# Antibody Fv designs against a Dps-family DNA-binding ferritin-like protein from Bacilli

Target (residues unprefixed): MENKRSLLDCMLGLEEKKVWKAMEARAKELPESYYEDYKALQKYLWISGTGEWEQSKLIFNGLLDLLEELAAEGRQLTDVTGPDVAAFCDELAENKDWRDKYRQKLNKSVKLEEI

Starting Fv (heavy chain H: and light chain L:, each numbered sequentially): VH: DVQLQESGPSLVKPSQTLSLTCSVTGDDIDDDFWSWIRKFPGNRLEYMGYVFFLGLAAYNPSLKSRISITRDTSKNQYYLDLNSVTTEDTATYYCANVDDDYWGQGTLVTVSA VL: DIVLTQSPATLSVTPGNSVSLSCRASQSVGNYLHWYQQKSHESPRLLIKYASERVSGIPSRFSGSGSGTDFTLSINSVETEDFGMYFCQQSLSAISTFGGGTKLEIK

The predicted pose of the binder on its target:
């Protein structure tokens, strides 16, 4: 069958490596359970995605934004994704304006919490 | 205080697989890029490839059918396997994190019948 | 493949004199060009990164210049510890390449 696509086939030279390392450093500032969530999502999306660097960069930065907000609010990832985290990731991989979808879900959740 | 150390055989016969280990201390290998470089007897350096998260790897096209770079994060080690070696693979092999300028001391591997 | 051509292959110099080493890339690498020193029986050591940024701890007699395809490593007032091999390396591509090296030797 088809070989697993490597991110490295997408020309990760020094510039791209620096961006990836900056995202990893940002992730490591998350509380441990949120960092573990990020790594699980990152792994799933990388293996199941197109492997295109620019799209991956947008998705991972968006996930970091989300997880930072959830950590600040003391909320869990499943509060936004629901129980099927893989379905959530599949929706991201179809991505047009996935960040706007996230904001809408987060805003609804925060509104409910405030009541 | 990151240190890299190569280990493995110093003599390999033609057609066999050359297997080397890089042991890393002072940092966790999970979040960075870890390379193999070799220096031929004529002082020519060749970047062989690297491995990073998930075990994903990039390989020099000149080696792509023969090379495998893998890792074991639980041992904080990464590995080189080079298949079907010939005498032209005789070189000093270095493990390195090139971006941060960490290099092992190098290990000479001779391919000889 | 990005080919780096270093010249000269060997450079003989009397300590105290200044030298320049050339590295030419087959296509533009921007400033993703780095210089290494390797003395006998030692691992490579980074001297200059991004064409012109001296690494911390490297003596000020080392300097780099250039961008795109033409790069120069300059050593003012060569000292006896400077003799050895010098390599340029490009890091623009995922699989970086090295130049063939310049051997700096005592005249």
């Amino acid at each position: 069958m088809e070989n697993k696509r490597s991110l490295l086939d997408c020309m990760l030279g020094l510039e791209e490596k620096k961006v990836w390392k900056a995202m990893e450093a940002r992730a490591k500032e998350l509380p441990e359970s949120y960092y573990e969530d990020y790594k699980a999502l990152q792994k799933y999306l990388w293996i199941s995605g197109t492997g295109e660097w620019e799209q991956s960069k947008l998705i991972f930065n968006g996930l970091l934004d989300l997880l930072e907000e959830l950590a600040a609010e003391g909320r869990q990832l499943t509060d936004v994704t629901g129980p099927d985290v893989a379905a959530f990731c599949d929706e991201l991989a179809e991505n047009k304006d996935w960040r706007d979808k996230y904001r809408q879900k987060l805003n609804k959740s925060v509104k409910l919490e405030e009541i | 205080d990151v240190q890299l150390q190569e280990s493995g055989p110093s003599l390999v016969k033609p057609s066999q697989t050359l297997s080397l280990t890089c042991s890393v201390t002072g940092d966790d290998i999970d979040d960075d890029f870890w390379s193999w470089i070799r220096k031929f007897p004529g002082n020519r350096l060749e970047y062989m490839g690297y491995v990073f998260f998930l075990g994903l790897a990039a390989y020099n096209p000149s080696l792509k059918s023969r090379i495998s770079i893998t890792r074991d994060t639980s041992k904080n080690q990464y590995y080189l396997d080079l298949n079907s070696v010939t005498t032209e693979d005789t070189a000093t092999y270095y493990c390195a994190n090139v971006d941060d300028d960490y290099w092992g001391q190098g290990t000479l591997v001779t391919v000889s019948a | 493949d990005i080919v780096l051509t270093q010249s000269p292959a060997t450079l003989s110099v009397t300590p105290g004199n200044s030298v320049s080493l050339s590295c030419r890339a087959s296509q533009s690498v921007g400033n993703y060009l780095h210089w290494y020193q390797q003395k006998s029986h030692e691992s490579p050591r980074l001297l200059i990164k991004y064409a012109s940024e001296r690494v911390s701890g490297i003596p000020s007699r080392f300097s780099g210049s250039g961008s795109g395809t033409d790069f120069t490593l300059s050593i003012n007032s060569v000292e006896t510890e400077d003799f050895g091999m010098y390599f340029c390396q490009q890091s623009l591509s995922a699989i970086s390449t090295f130049g063939g090296g310049t051997k700096l030797e005592i005249k």

Nothing here was measured; every structure and every effect on binding is a prediction.

## H:Asp32 to Gly and L:Ser93 to Tyr

Relative to the starting template, H:Asp32 to Gly with L:Ser93 to Tyr gave a far poorer predicted binder. H:Asp32 in CDR-H1 had formed a salt bridge with target Lys21, while L:Ser93 in CDR-L3 only grazed Gly13. The candidate could not be placed reliably, so lost charge and added bulk were both possible causes. It was dropped.

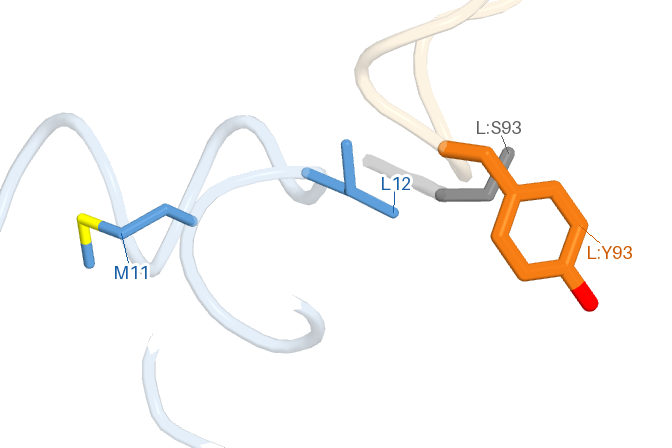
L:Ser93 to Tyr near Met11 and Leu12, with the old side chain gray, the new one orange and target residues blue. Here and below, any dashes link polar atoms that lie close in one sampled model; only those that persist from model to model count as bonds in the text.

## H:Phe53 to His, H:Leu54 to Arg and L:Ala94 to Val

Following H:Phe53 to His, H:Leu54 to Arg and L:Ala94 to Val, predicted binding was much weaker, and the template stood. In CDR-H2, H:Phe53 had rested against Trp20, Gln42 and Trp46, and H:Leu54 against Lys43 and Trp46. L:Ala94 in CDR-L3 had met Met11 and Leu12. No dependable pose emerged, but polar side chains may have suited the tryptophans poorly, and arginine may have repelled Lys43.

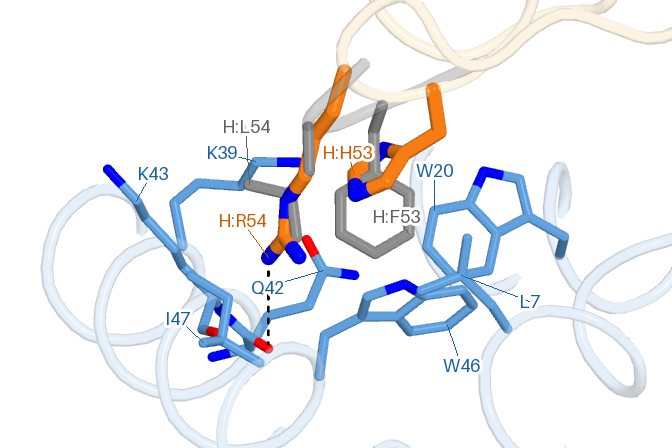
H:Phe53 to His and H:Leu54 to Arg, with Trp20, Gln42, Lys43 and Trp46.

## H:Asp30 to Met and H:Asp100 to Tyr

H:Asp30 to Met with H:Asp100 to Tyr left the Fv predicted to stick about as before. Position H:30 in CDR-H1 gave up only a faint touch on Trp20. In CDR-H3, the salt bridge from H:Asp100 to Lys21 gave way to a tyrosine that brushed Lys17. New contacts, including H:Asp32 packing against Lys21 and H:Val98 against Lys17, may have compensated. Neither replacement was kept.

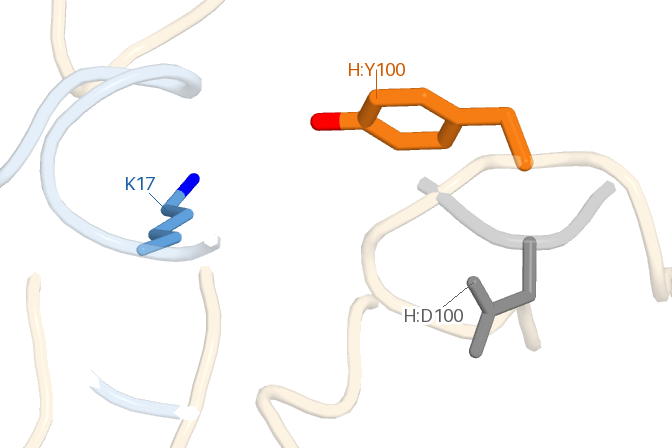
H:Asp100 to Tyr beside Lys17, with the old binder laid onto the new pose.

## H:Phe53 to His and L:Ser91 to Gly

In the candidate with H:Phe53 to His and L:Ser91 to Gly, predicted recognition was far poorer, and it was discarded. L:Ser91 in CDR-L3 had packed against Leu14 and shared a backbone hydrogen bond with it; glycine may have loosened that loop. Both candidates with histidine in place of the tryptophan-facing H:Phe53 lacked a trustworthy pose, although neither tested it alone.

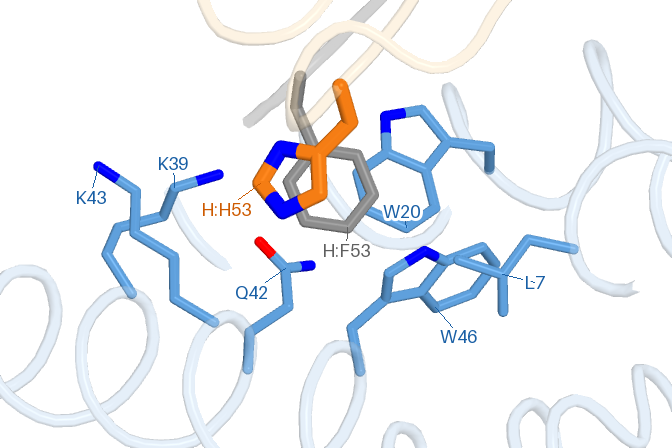
H:Phe53 to His, with Trp20, Gln42 and Trp46.

## H:Asp31 to Gln and L:Tyr32 to Asn

Relative to the template, H:Asp31 to Gln with L:Tyr32 to Asn made a better predicted binder. H:Asp31 in CDR-H1 had paired with Lys28. In a shifted pose, the glutamine hydrogen-bonded to Glu24 and Gln42, packed against Glu24 and Lys39, and bonded to Trp20 through the backbone. H:Asp27 took over the Lys28 salt bridge. A neutral amide can both donate and accept hydrogen bonds, which plausibly suited this mixed-charge patch.

In CDR-L1, L:Asn32 retained the tyrosine's contact with Leu14 but lost its hydrogen bond to Glu15. The pair entered the template together.

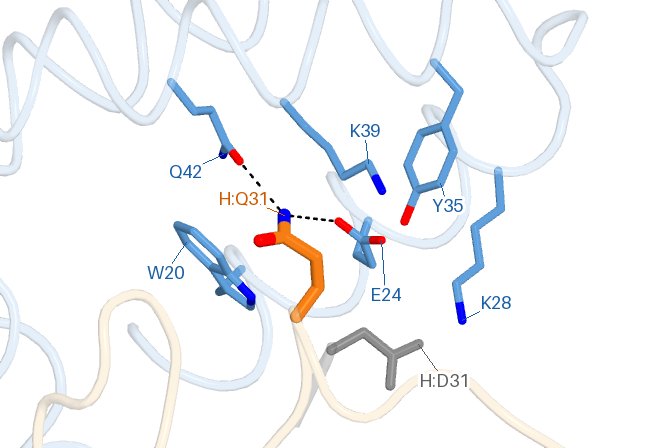
H:Asp31 to Gln, with Trp20, Glu24, Lys28, Lys39 and Gln42.

## H:Asp28 to Asn and H:Tyr50 to Leu

Following H:Asp28 to Asn and H:Tyr50 to Leu, the Fv was predicted to bind more weakly, so neither was retained. H:Asp28 in CDR-H1 had skimmed Lys39, and H:Tyr50 in CDR-H2 had skimmed Leu8 and Met11; neither replacement held a steady contact. The cost may have been indirect, since H:Gln31 lost its bond to Glu24 and L:Asn32 left Leu14.

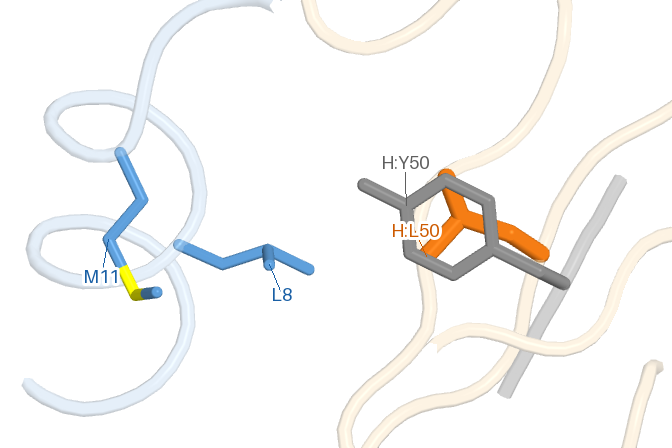
H:Tyr50 to Leu near Leu8 and Met11.

## H:Phe53 to Val and H:Asp99 to Leu

With H:Phe53 to Val and H:Asp99 to Leu, the Fv was expected to stick about as tightly as before. As the pose moved, valine kept Trp20 and Trp46 but gave up Leu7, Gln42 and Lys43. In CDR-H3, H:Leu99 forfeited a salt bridge to Lys17, still lay against Lys17 and Lys21, and reached Leu14. Gains and losses appeared to cancel, and the template was unchanged.

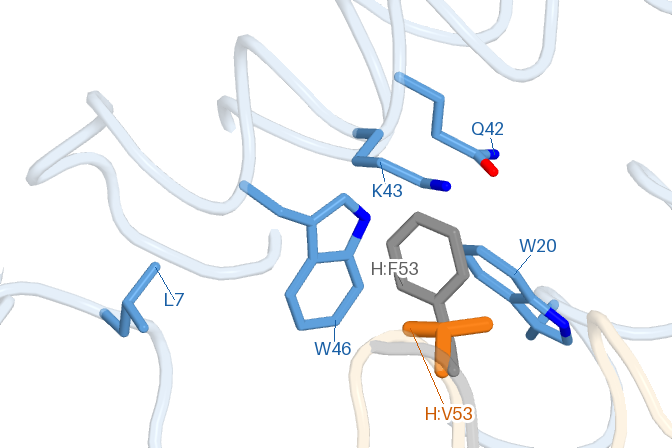
H:Phe53 to Val, with Leu7, Trp20, Gln42, Lys43 and Trp46.

## H:Asp32 to Glu, H:Leu56 to Val and L:Tyr50 to Arg

In the candidate with H:Asp32 to Glu, H:Leu56 to Val and L:Tyr50 to Arg, modelled recognition was poorer. H:Glu32 preserved the Lys21 salt bridge, but the shorter H:Val56 in CDR-H2 lost Leu7 and held only Leu8. In CDR-L2, L:Tyr50 had packed against Lys18, where arginine now brought a like charge. H:Gln31 also lost its bonds to Trp20 and Glu24. Any of these losses could have mattered, and the candidate was set aside.

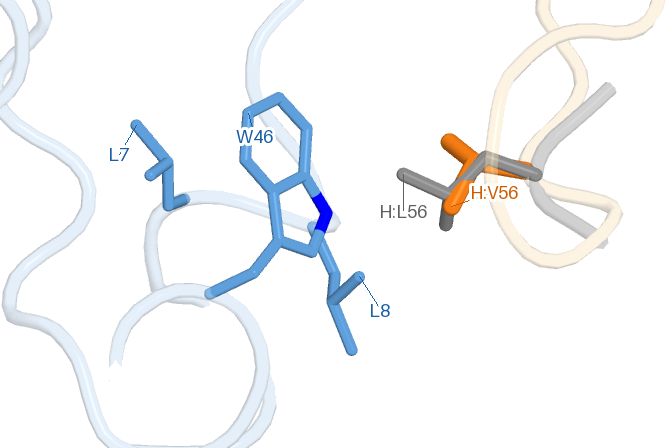
H:Leu56 to Val, with Leu7, Leu8 and Trp46.

## H:Gln31 to Asp and H:Leu56 to Lys

Relative to the template, H:Gln31 to Asp with H:Leu56 to Lys made a poorer predicted binder and went no further. In an altered pose, aspartate formed salt bridges with Lys28 and Lys39, but lost the glutamine's hydrogen bonds and sat near the like-charged Glu24. H:Lys56 traded packing against Leu7 and Leu8 for glancing contacts. The result fitted a preference for an amide at H:31 and a nonpolar residue at H:56, without separating the two.

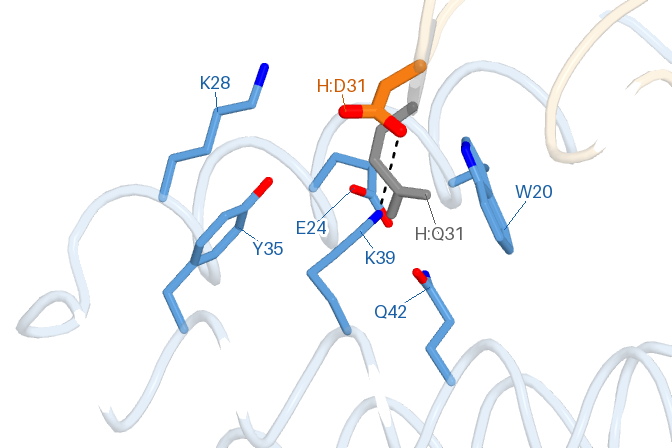
H:Gln31 to Asp, with Glu24, Lys28, Lys39 and Gln42.

## H:Phe53 to Val, L:Tyr50 to Asp and L:Ser91 to Ala

Following H:Phe53 to Val, L:Tyr50 to Asp and L:Ser91 to Ala, predicted binding was stronger, and this became the template. Valine again confined itself to Trp20 and Trp46. L:Asp50 left Lys18 and found no steady partner, while L:Ala91, like the serine, only brushed Leu14.

These contacts did not explain the gain. It may have come from the shift in pose, which brought H:Phe33 onto Leu12, H:Leu56 onto Trp46 and H:Ala58 onto Met11. No single replacement could be credited.

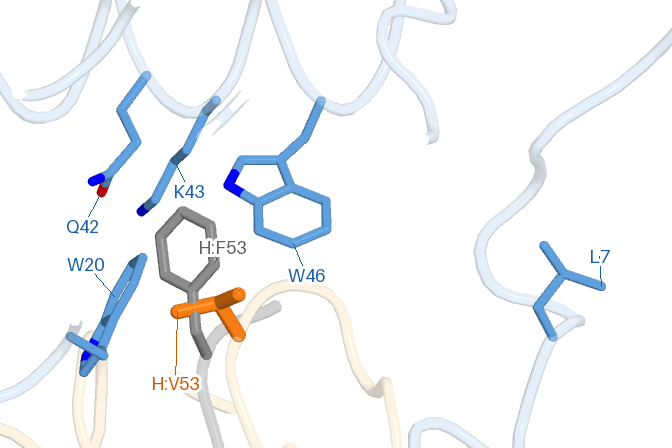
H:Phe53 to Val among Leu7, Trp20, Gln42, Lys43 and Trp46.

## H:Gln31 to Asn and H:Ala58 to Phe

H:Gln31 to Asn with H:Ala58 to Phe was predicted to make the Fv stick much less tightly, and the pair was dropped. Asparagine kept the glutamine's hydrogen bonds but no longer packed against Lys39. H:Phe58 in CDR-H2 added Cys10 to the alanine's Met11 contact, while H:Val53 came off Trp20. The bulky ring may have disturbed the loop, though the contacts hardly accounted for so large a fall.

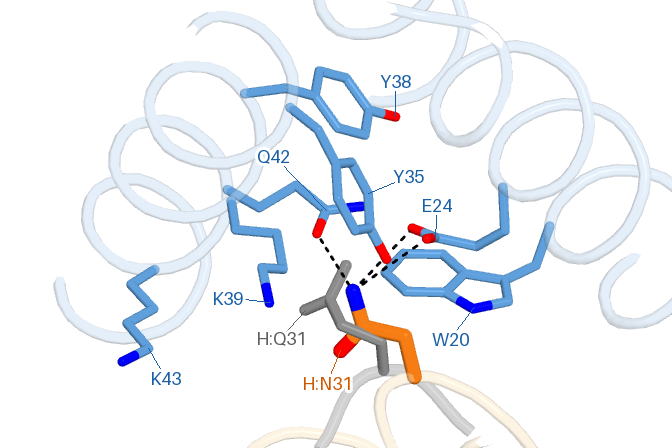
H:Gln31 to Asn, with Trp20, Glu24, Lys39 and Gln42.

## H:Phe52 to Leu, H:Gly55 to Phe and H:Asn97 to Ser

In the candidate with H:Phe52 to Leu, H:Gly55 to Phe and H:Asn97 to Ser, predicted recognition was far poorer, leaving the template in place. H:Phe52 in CDR-H2 had lain against Leu12 and Trp20. Nearby H:Gly55 had no lasting contact, and H:Asn97 in CDR-H3 only skirted Lys21. With no credible pose, the cause stayed uncertain; losing the ring or a glycine that helped the loop turn could each have hurt.

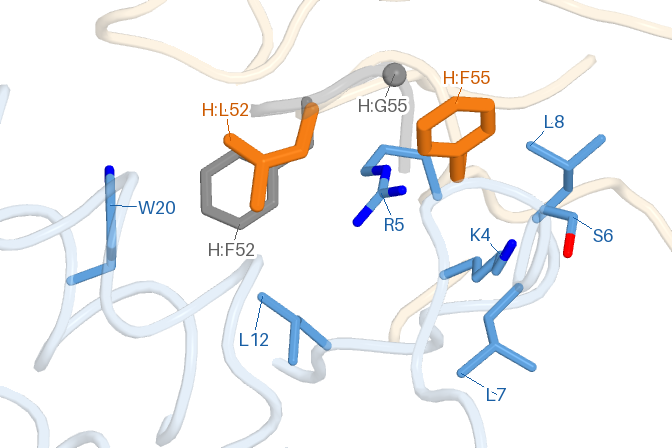
H:Gly55 to Phe and H:Phe52 to Leu, laid onto the earlier design's pose, with Ser6, Leu7, Leu12 and Trp20.

## H:Leu56 to Met and H:Asp99 to Leu

Relative to the template, H:Leu56 to Met with H:Asp99 to Leu made a better predicted binder, and both were carried forward. Methionine kept Leu7 and Trp46 and exchanged Cys10 for Ser6. H:Leu99 gave up salt bridges to Lys17 and Lys21 but packed against both and against Leu14, which L:His34 now met too.

Lysine's hydrocarbon stem can accommodate a nonpolar neighbor, which may explain why the charge was dispensable. However, H:Leu99 had earlier been part of a tie, so the gain may have depended on methionine or on the changed template.

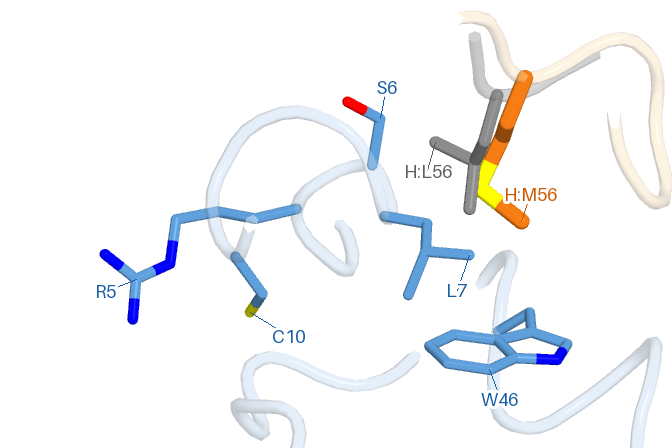
H:Leu56 to Met, with Ser6, Leu7, Cys10 and Trp46.

## H:Phe33 to Leu and H:Leu99 to Ile

Following H:Phe33 to Leu and H:Leu99 to Ile, predicted binding was much weaker, and neither was adopted. H:Phe33 in CDR-H1 had spanned Leu12, Lys17 and Trp20, next to the patch covered by H:Leu99. Both replacements were hydrophobic, yet no reliable pose remained, suggesting that shape mattered at one or both positions.

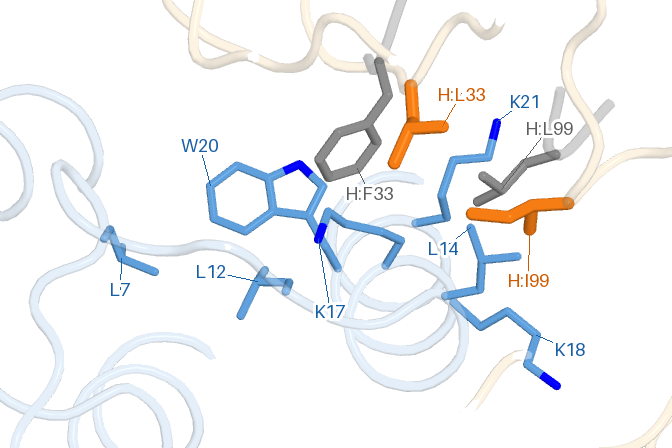
H:Leu99 to Ile and H:Phe33 to Leu, with Leu12, Leu14, Lys17, Trp20 and Lys21.

## H:Phe52 to Pro and L:Ser93 to Val

H:Phe52 to Pro with L:Ser93 to Val left the Fv expected to stick far less tightly, and the template stood. H:Phe52 had packed against Trp20, and L:Ser93 had lightly touched Gly13. The candidate could not be positioned with confidence. Proline removed the aromatic ring and may have distorted CDR-H2, but valine could also have contributed.

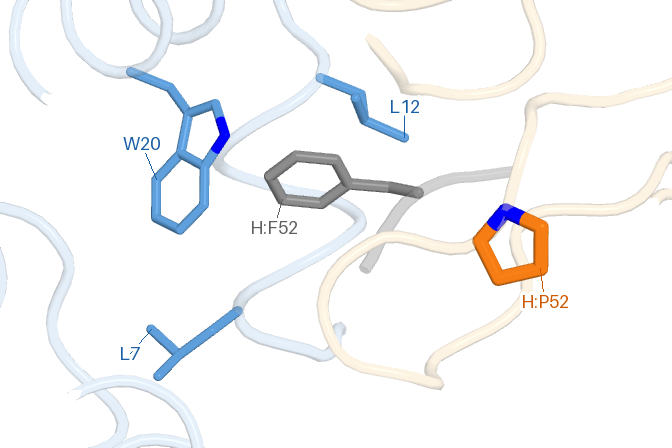
H:Phe52 to Pro, with Leu7, Leu12 and Trp20.

## The resulting design and the target's preferences

The best design overall was: VH: DVQLQESGPSLVKPSQTLSLTCSVTGDDIDQDFWSWIRKFPGNRLEYMGYVFVLGMAAYNPSLKSRISITRDTSKNQYYLDLNSVTTEDTATYYCANVLDDYWGQGTLVTVSA VL: DIVLTQSPATLSVTPGNSVSLSCRASQSVGNNLHWYQQKSHESPRLLIKDASERVSGIPSRFSGSGSGTDFTLSINSVETEDFGMYFCQQALSAISTFGGGTKLEIK

It carried H:Gln31, H:Val53, H:Met56, H:Leu99, L:Asn32, L:Asp50 and L:Ala91. It was predicted to bind far better than the starting Fv, with a confidently modelled interface.

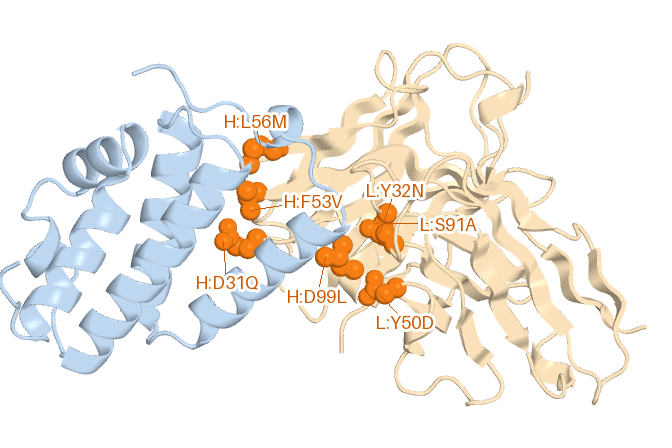
The whole final complex, with the target pale blue, the binder pale orange and side chains that differ from the start as orange spheres.

The predictions favored nonpolar cover for the target's Leu7, Leu12, Trp20 and Trp46. This came from aromatic rings at H:33 and H:52 and from H:Val53, H:Leu54 and H:Met56. Small alanines at H:58 and L:94 met Met11. Target Leu14 was held by H:Leu99, L:Asn32, L:His34 and L:Ala91, the last also bonding to its backbone.

At the polar positions, the predictions favored glutamine at H:31, facing Glu24, Lys39 and Gln42, and an acid at H:32 for Lys21. H:Asp100 also paired with Lys21 but appeared replaceable. L:Asp50 ultimately formed a salt bridge with Lys18, though it lay close to the like-charged Glu15.

The predictions disfavored candidates with positive charge at H:54, H:56 or L:50, histidine at H:53, or added bulk at H:55, H:58 or L:93. The same held for new glycines at H:32 or L:91, and for loss of the ring at H:33, H:50 or H:52. Because every replacement was tested alongside others, each of these cautions remained an inference.